Biochemist: This site on a Sphingomonas DUF600 family protein mixes acidic side chains, exposed strand backbone and greasy patches. How does a 75-residue minibinder satisfy the polar groups while covering the rest?

The target sequence is MMDFTEAQAQVVRTVAASADVGPWRRLLANVEILEHADDFQVDYICLAVVAGGDDLETRQFQLSDDAQKAVTAFYRQRRDDADETIGGFELAIDPDGRFRFDIDHGEPKRINGVWDEAREGRLDNYLEHYKAELAAHR

The starting binder is QRVELTPEERAAVERIKDPEIAEAFRRLVEDGRLEELIFPSPEGRKEIIEIRNTIRYAMGIKRFRRLMLRVQAAQ

In silico complex, binder last:
């Protein structure tokens, strides 16, 4: 059985390397994964919270090929070694290297044309959610 | 029902760097097949997801979702 911490670290490392956004305060990767036969499909919405002039703003970034490979390796490991099905995950990365995975074991939604209003609204308004998170930790 | 792109959506498509993906998306628009971005066939799913990722990046997540909702409403 392979070490799940190592697979997570590789996803974090490659996602962070994908973020061509300059200095950032938070990276967020909302990823869905669909397996069909031996092929993997990775749908992603990736946001960075950055300083834009006198206020914070969000910027999108794309996952590199290396990041997408890390995501499919993470999926495959959980499927093969822990008999888990993963529809996707949300990954938050802070500049100090701390990270948090929220793994979804249900079927992928956005990739299958299902628009979850709460999830999509959170992504649409991520900056406000980030600011609320900061305020809650003060 | 055929869905027309807004001027803002067209401008976003013109900024796409990958000409193969831009052309594939334009073909979906011209042929009235934008619903494939929502409900791809198993055989076409890989290509469609690549198009979705690229178009969403180019348009922004809010604008892209509004387009998809318009496509769903037109069905």

Structural biologist: Mainly through its fourth and fifth helices. All structures and binding effects here are computed, and none has been tested experimentally.

Biochemist: The first round changes the binder by R2K, V29A, N53H and Y57F. R2 and V29 make no steady contact. N53 hydrogen-bonds to the backbone of target V42 and Y44, and Y57 lies against target Q60, F61 and Q62. Would the modelled complex be more or less stable?

Structural biologist: More stable, so all four carry forward. H53 rests on target Y44 without those hydrogen bonds, F57 keeps the tyrosine's contacts, and binder R45 gains a bond to target H36. This round cannot assign individual credit.

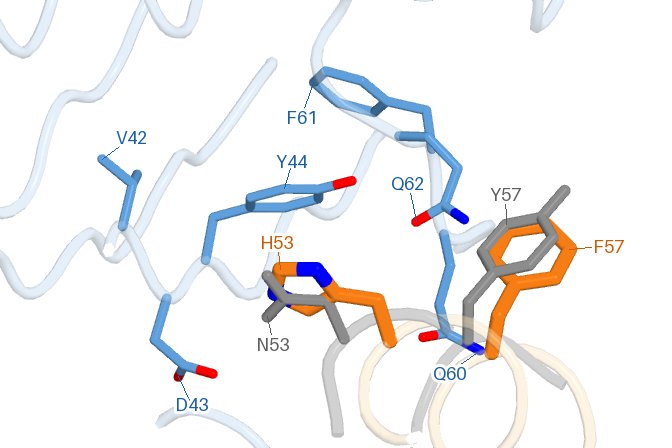
Y57F and N53H near target Y44 and Q60 to Q62, with old side chains gray, new ones orange and target residues blue. These views use one predicted model apiece and draw its polar contacts as dashes; only those that persist from model to model count as bonds in the text.

Biochemist: M68 in helix 5 touches target W115. Is M68L predicted to bind more strongly or weakly than the best design so far?

Structural biologist: More strongly, and it stays. Leucine covers the same tryptophan, perhaps at a lower cost in flexibility. Binder R52 also gains a hydrogen bond to target Q41, and H53 one to the Y44 backbone.

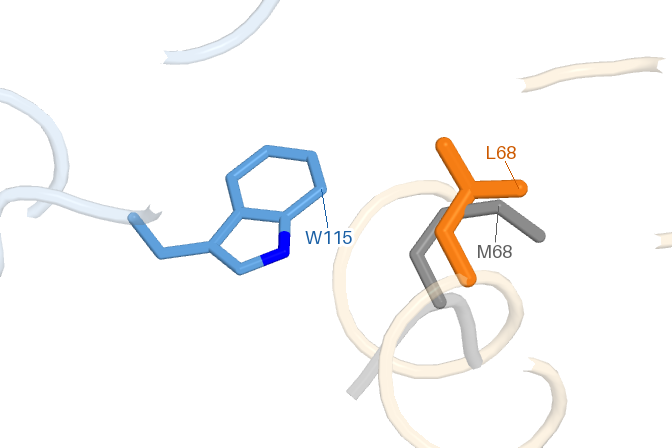
M68L beside target W115.

Biochemist: Next come F39M, H53A, F57W and L69F. The old residues meet target N112, Y44, Q60 and W115, respectively. Tell me whether predicted affinity is gained or lost.

Structural biologist: Much is lost. The binder has no reliable placement, so contacts cannot identify a culprit.

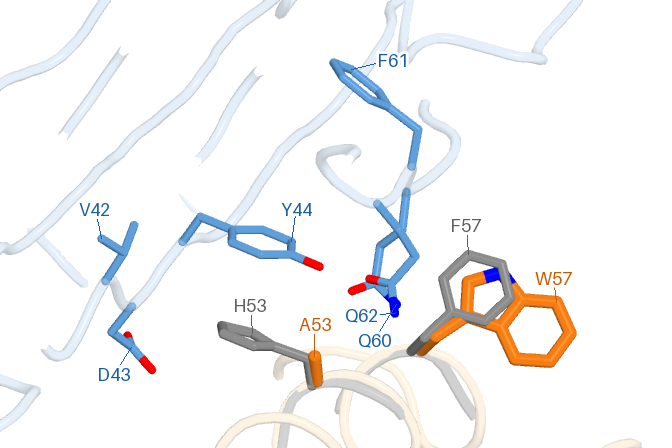
F57W and H53A, overlaid on the earlier pose, near target Y44 and Q60 to Q62.

Biochemist: Consider R56K. This helix 4 arginine pairs with target D43, bonds to the Y44 backbone and leans on I45. Does the change raise, lower or preserve predicted binding?

Structural biologist: It lowers it sharply. Lysine keeps the D43 and Y44 links but leaves I45, suggesting that arginine's broad, flat tip matters beyond its charge.

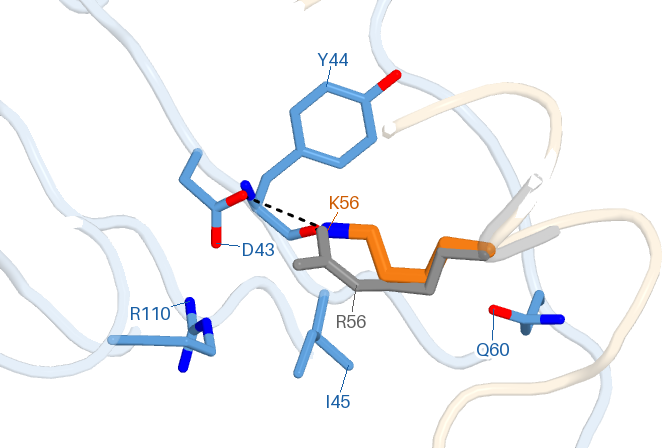
R56K among target D43, Y44, I45, Q60 and R110.

Biochemist: I38 in helix 3 only grazes the target's I111 to G113 loop. Does I38L improve predicted recognition?

Structural biologist: No, it worsens. L38 reaches target W115, but binder F39 leaves target N112 and R45 leaves H36. The shift probably costs more than it adds.

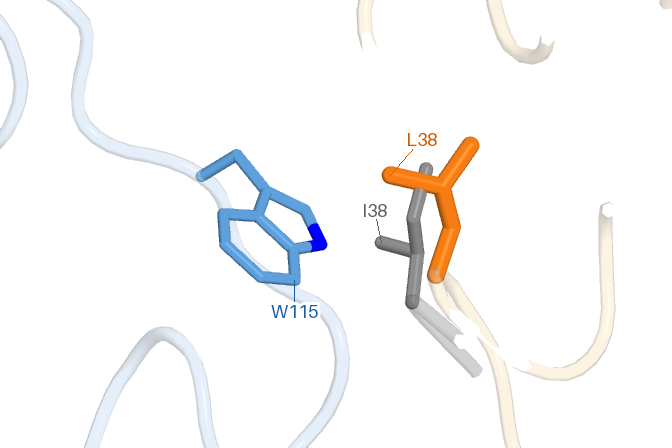
I38L by target W115, with the old binder overlaid on the new pose.

Biochemist: Now R33D, F57K, L68I and Q72I. R33 has no steady partner, F57 covers target Q60 and Q62, and L68 and Q72 meet target W115. Is predicted affinity enhanced?

Structural biologist: No, greatly diminished. K57 loses target Q60, and I72 cannot make glutamine's hydrogen bonds to W115 and the G113 backbone, though I68 still touches W115. Either loss could contribute.

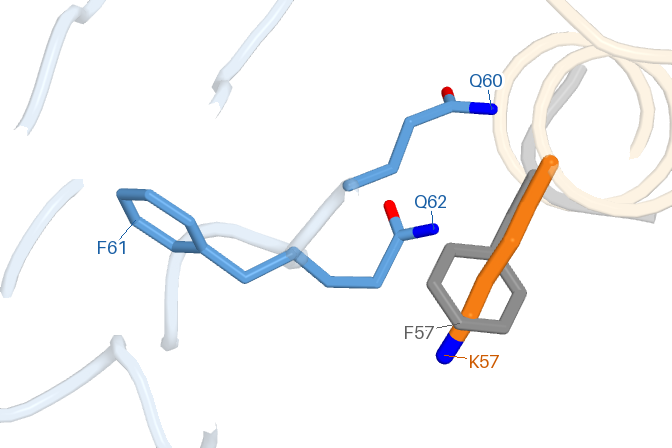
F57K beside target Q60, F61 and Q62.

Biochemist: R45 in helix 4 bonds to target H36, pairs with D39 and touches Q41. With R45K, would the modelled complex be more or less stable?

Structural biologist: Far less stable. Lysine abandons those partners for a hydrogen bond to target N112. Positive charge alone apparently cannot hold that network.

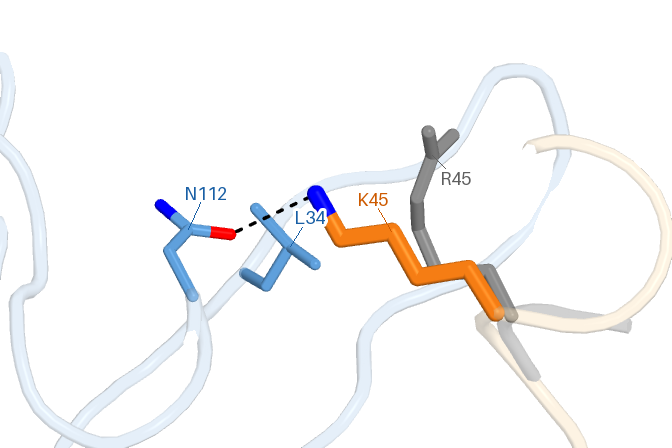
R45K near target L34 and N112, with the old binder overlaid on the new pose.

Biochemist: I61 in helix 5 sits against target I45 and L123. Is I61H a stronger or weaker binder in the prediction?

Structural biologist: Much weaker. Histidine keeps I45 and bonds to target E120 but loses L123. A polar ring probably suits this greasy patch poorly.

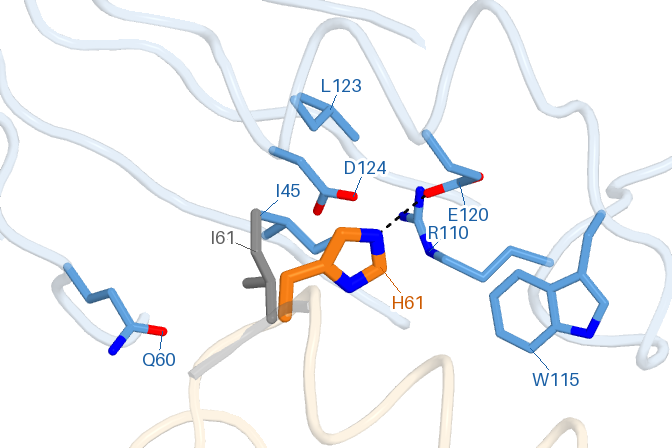
I61H among target I45, E120 and L123.

Biochemist: F57, in helix 4, lies on target Q60 and Q62. Tell me whether F57Q gains or loses predicted affinity.

Structural biologist: Neither, so F57 stays. Glutamine hydrogen-bonds to target Q62 and the Q60 backbone, which may offset the ring's lost packing.

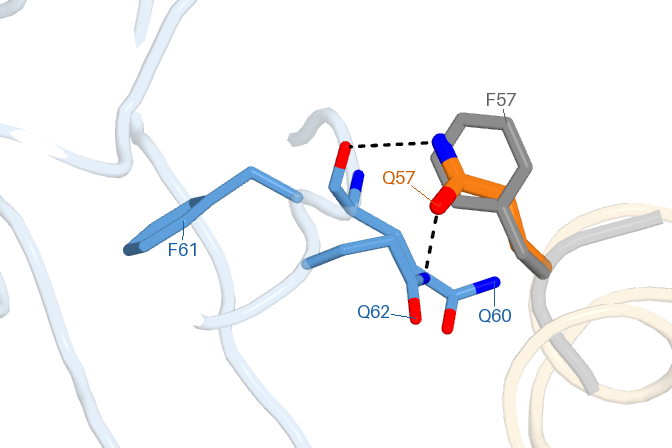
F57Q beside target Q60, F61 and Q62.

Biochemist: Consider H53N, restoring the original residue. H53 lies on target Y44 and bonds to its backbone. Does this raise, lower or preserve predicted binding?

Structural biologist: It lowers it greatly. Asparagine bonds to the backbone of target V42 and Y44, but binder R45 loses target H36 and F39 loses N112. A ring may seat the helix better, so histidine likely contributed to the first round's gain.

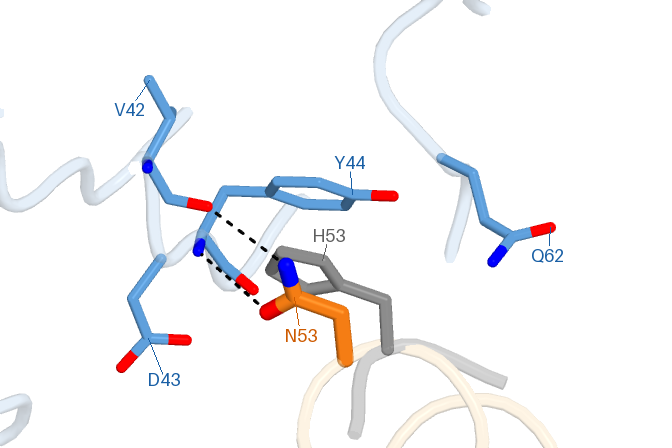
H53N near target V42, D43, Y44 and Q62.

Biochemist: Then F39L, F57G, K62I and L68F, where the old residues touch target N112, Q60, D124 and W115, respectively. Does predicted recognition improve?

Structural biologist: No, it worsens greatly, and no dependable pose emerges. Glycine could loosen helix 4, but the changes cannot be separated.

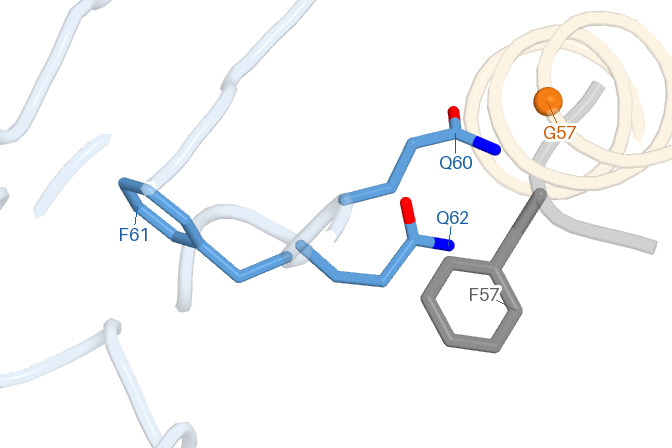
F57G, overlaid on the earlier pose, near target Q60, F61 and Q62.

Biochemist: What about F39M, I49T, T54G and K62L? F39 meets target N112, I49 rests on Q41, T54 brushes Q62 and K62 touches D124. Is predicted affinity enhanced?

Structural biologist: No, much diminished. M39 and L62 keep their partners and G54 remains marginal, but T49 hardly reaches target Q41, and binder R65 loses its salt bridge to target E120. Thinner packing and a helical glycine are both plausible causes.

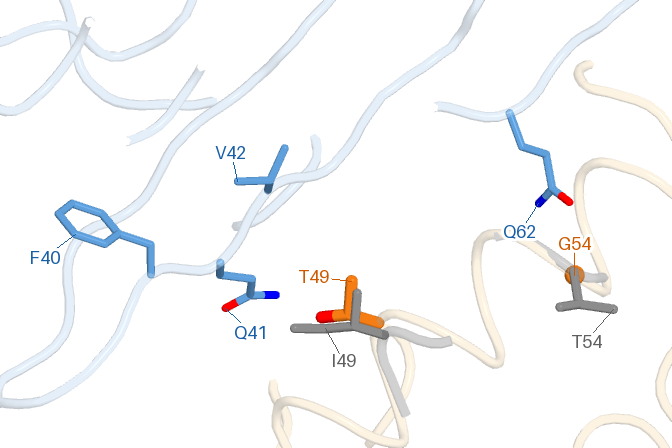
I49T and T54G near target F40, Q41, V42 and Q62.

Biochemist: L69 in helix 5 also touches target W115. Would L69W make the modelled complex more or less stable?

Structural biologist: Less stable. The new ring still meets W115, so the contacts don't explain the drop.

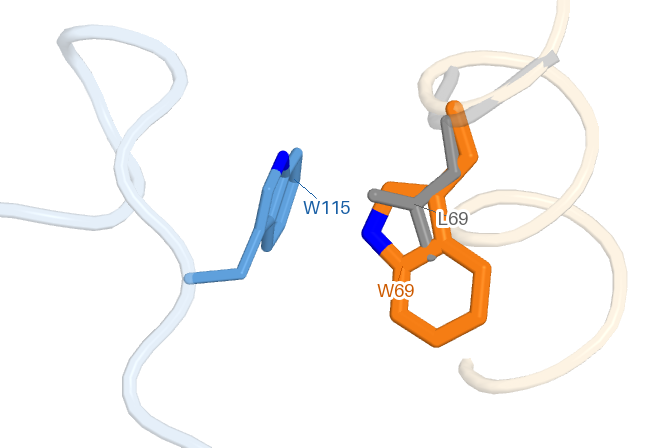
L69W beside target W115.

Biochemist: Take I49M, H53F, F57Y and L69F, whose old residues lie on target Q41, Y44, Q60 and W115, respectively. Is this variant predicted to be stronger or weaker?

Structural biologist: Neither, so it isn't adopted. Those contacts persist, and M49 and F53 also touch target D43. F53 lacks histidine's bond to the Y44 backbone, which fits a ring being what matters, though the other changes could compensate.

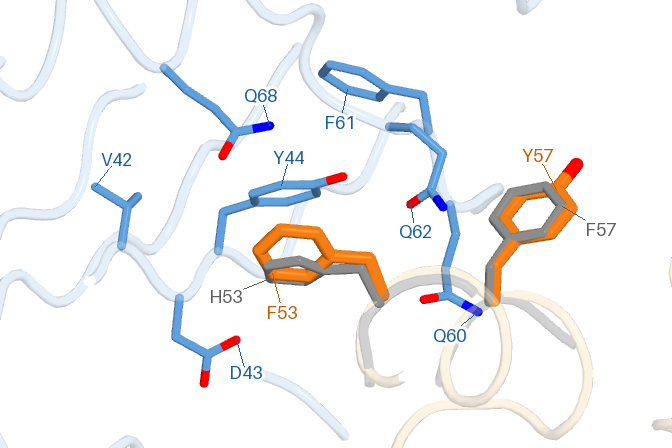
H53F and F57Y near target D43, Y44 and Q60 to Q62.

Biochemist: Back to R45, the partner of target H36, D39 and Q41. Tell me whether R45L gains or loses predicted affinity.

Structural biologist: It loses affinity, though less than with lysine. Leucine keeps only Q41, while binder I49 and R52 gain contact with target I111. Both replacements give up H36 and D39, which probably explains the preference for arginine.

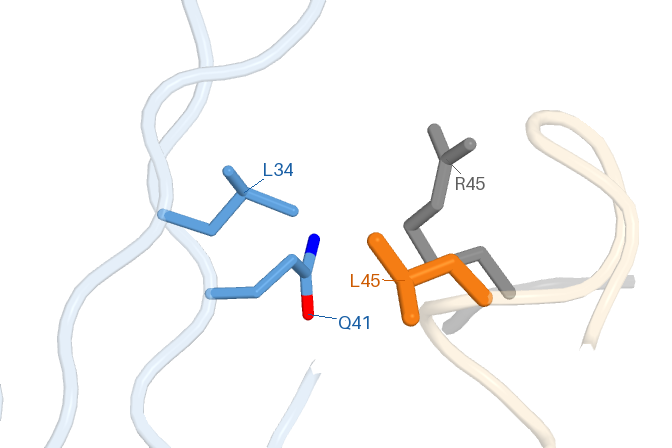
R45L near target L34 and Q41, with the old binder overlaid on the new pose.

Biochemist: Consider K62R in helix 5, where lysine touches target D124. Does it raise, lower or preserve predicted binding?

Structural biologist: It preserves it, so K62 stays. Arginine forms a salt bridge with D124, but binder R45 loses its own with target D39, perhaps cancelling the benefit.

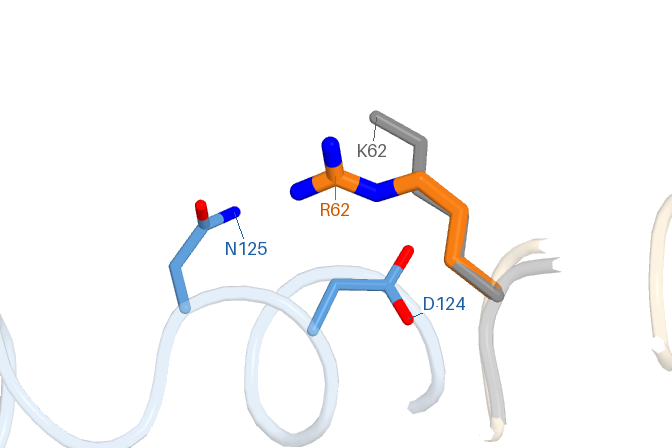
K62R beside target D124 and N125.

Biochemist: Which design is best overall?

Structural biologist: The second round's, carrying R2K, V29A, N53H, Y57F and M68L. It has a confidently modelled interface and is predicted to bind far better than the start.

Its sequence is QKVELTPEERAAVERIKDPEIAEAFRRLAEDGRLEELIFPSPEGRKEIIEIRHTIRFAMGIKRFRRLLLRVQAAQ

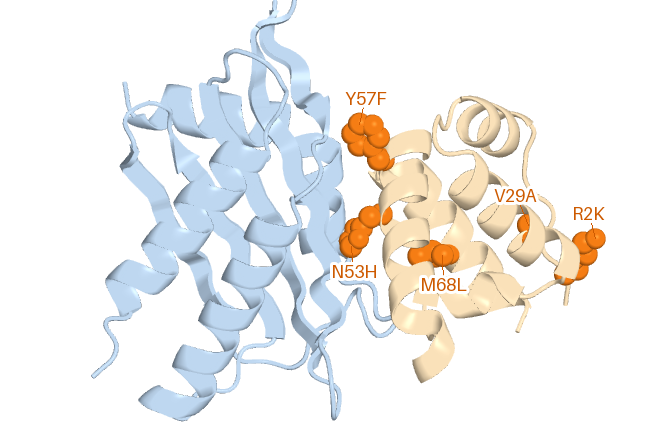
The final complex, with the target pale blue, the binder pale orange and side chains that differ from the start as orange spheres.

Biochemist: So what does this target want from a binder?

Structural biologist: On helix 4, the predictions favor arginine at 45 for target H36 and D39, arginine at 56 for target D43 and I45, and a ring such as histidine at 53 against target Y44. Binder 57 accepts phenylalanine or glutamine.

On helix 5, they favor isoleucine at 61 for target I45 and L123, and leucines at 68 and 69 against target W115, while 62 takes lysine or arginine. Binder R52, R65 and Q72 supply further polar contacts, though none is changed alone.

They disfavor lysine in place of R45 or R56, histidine at 61, asparagine at 53, leucine at 38 or 45 and tryptophan at 69. Keeping a charge or adding a hydrogen bond is not enough when the surrounding contacts are lost.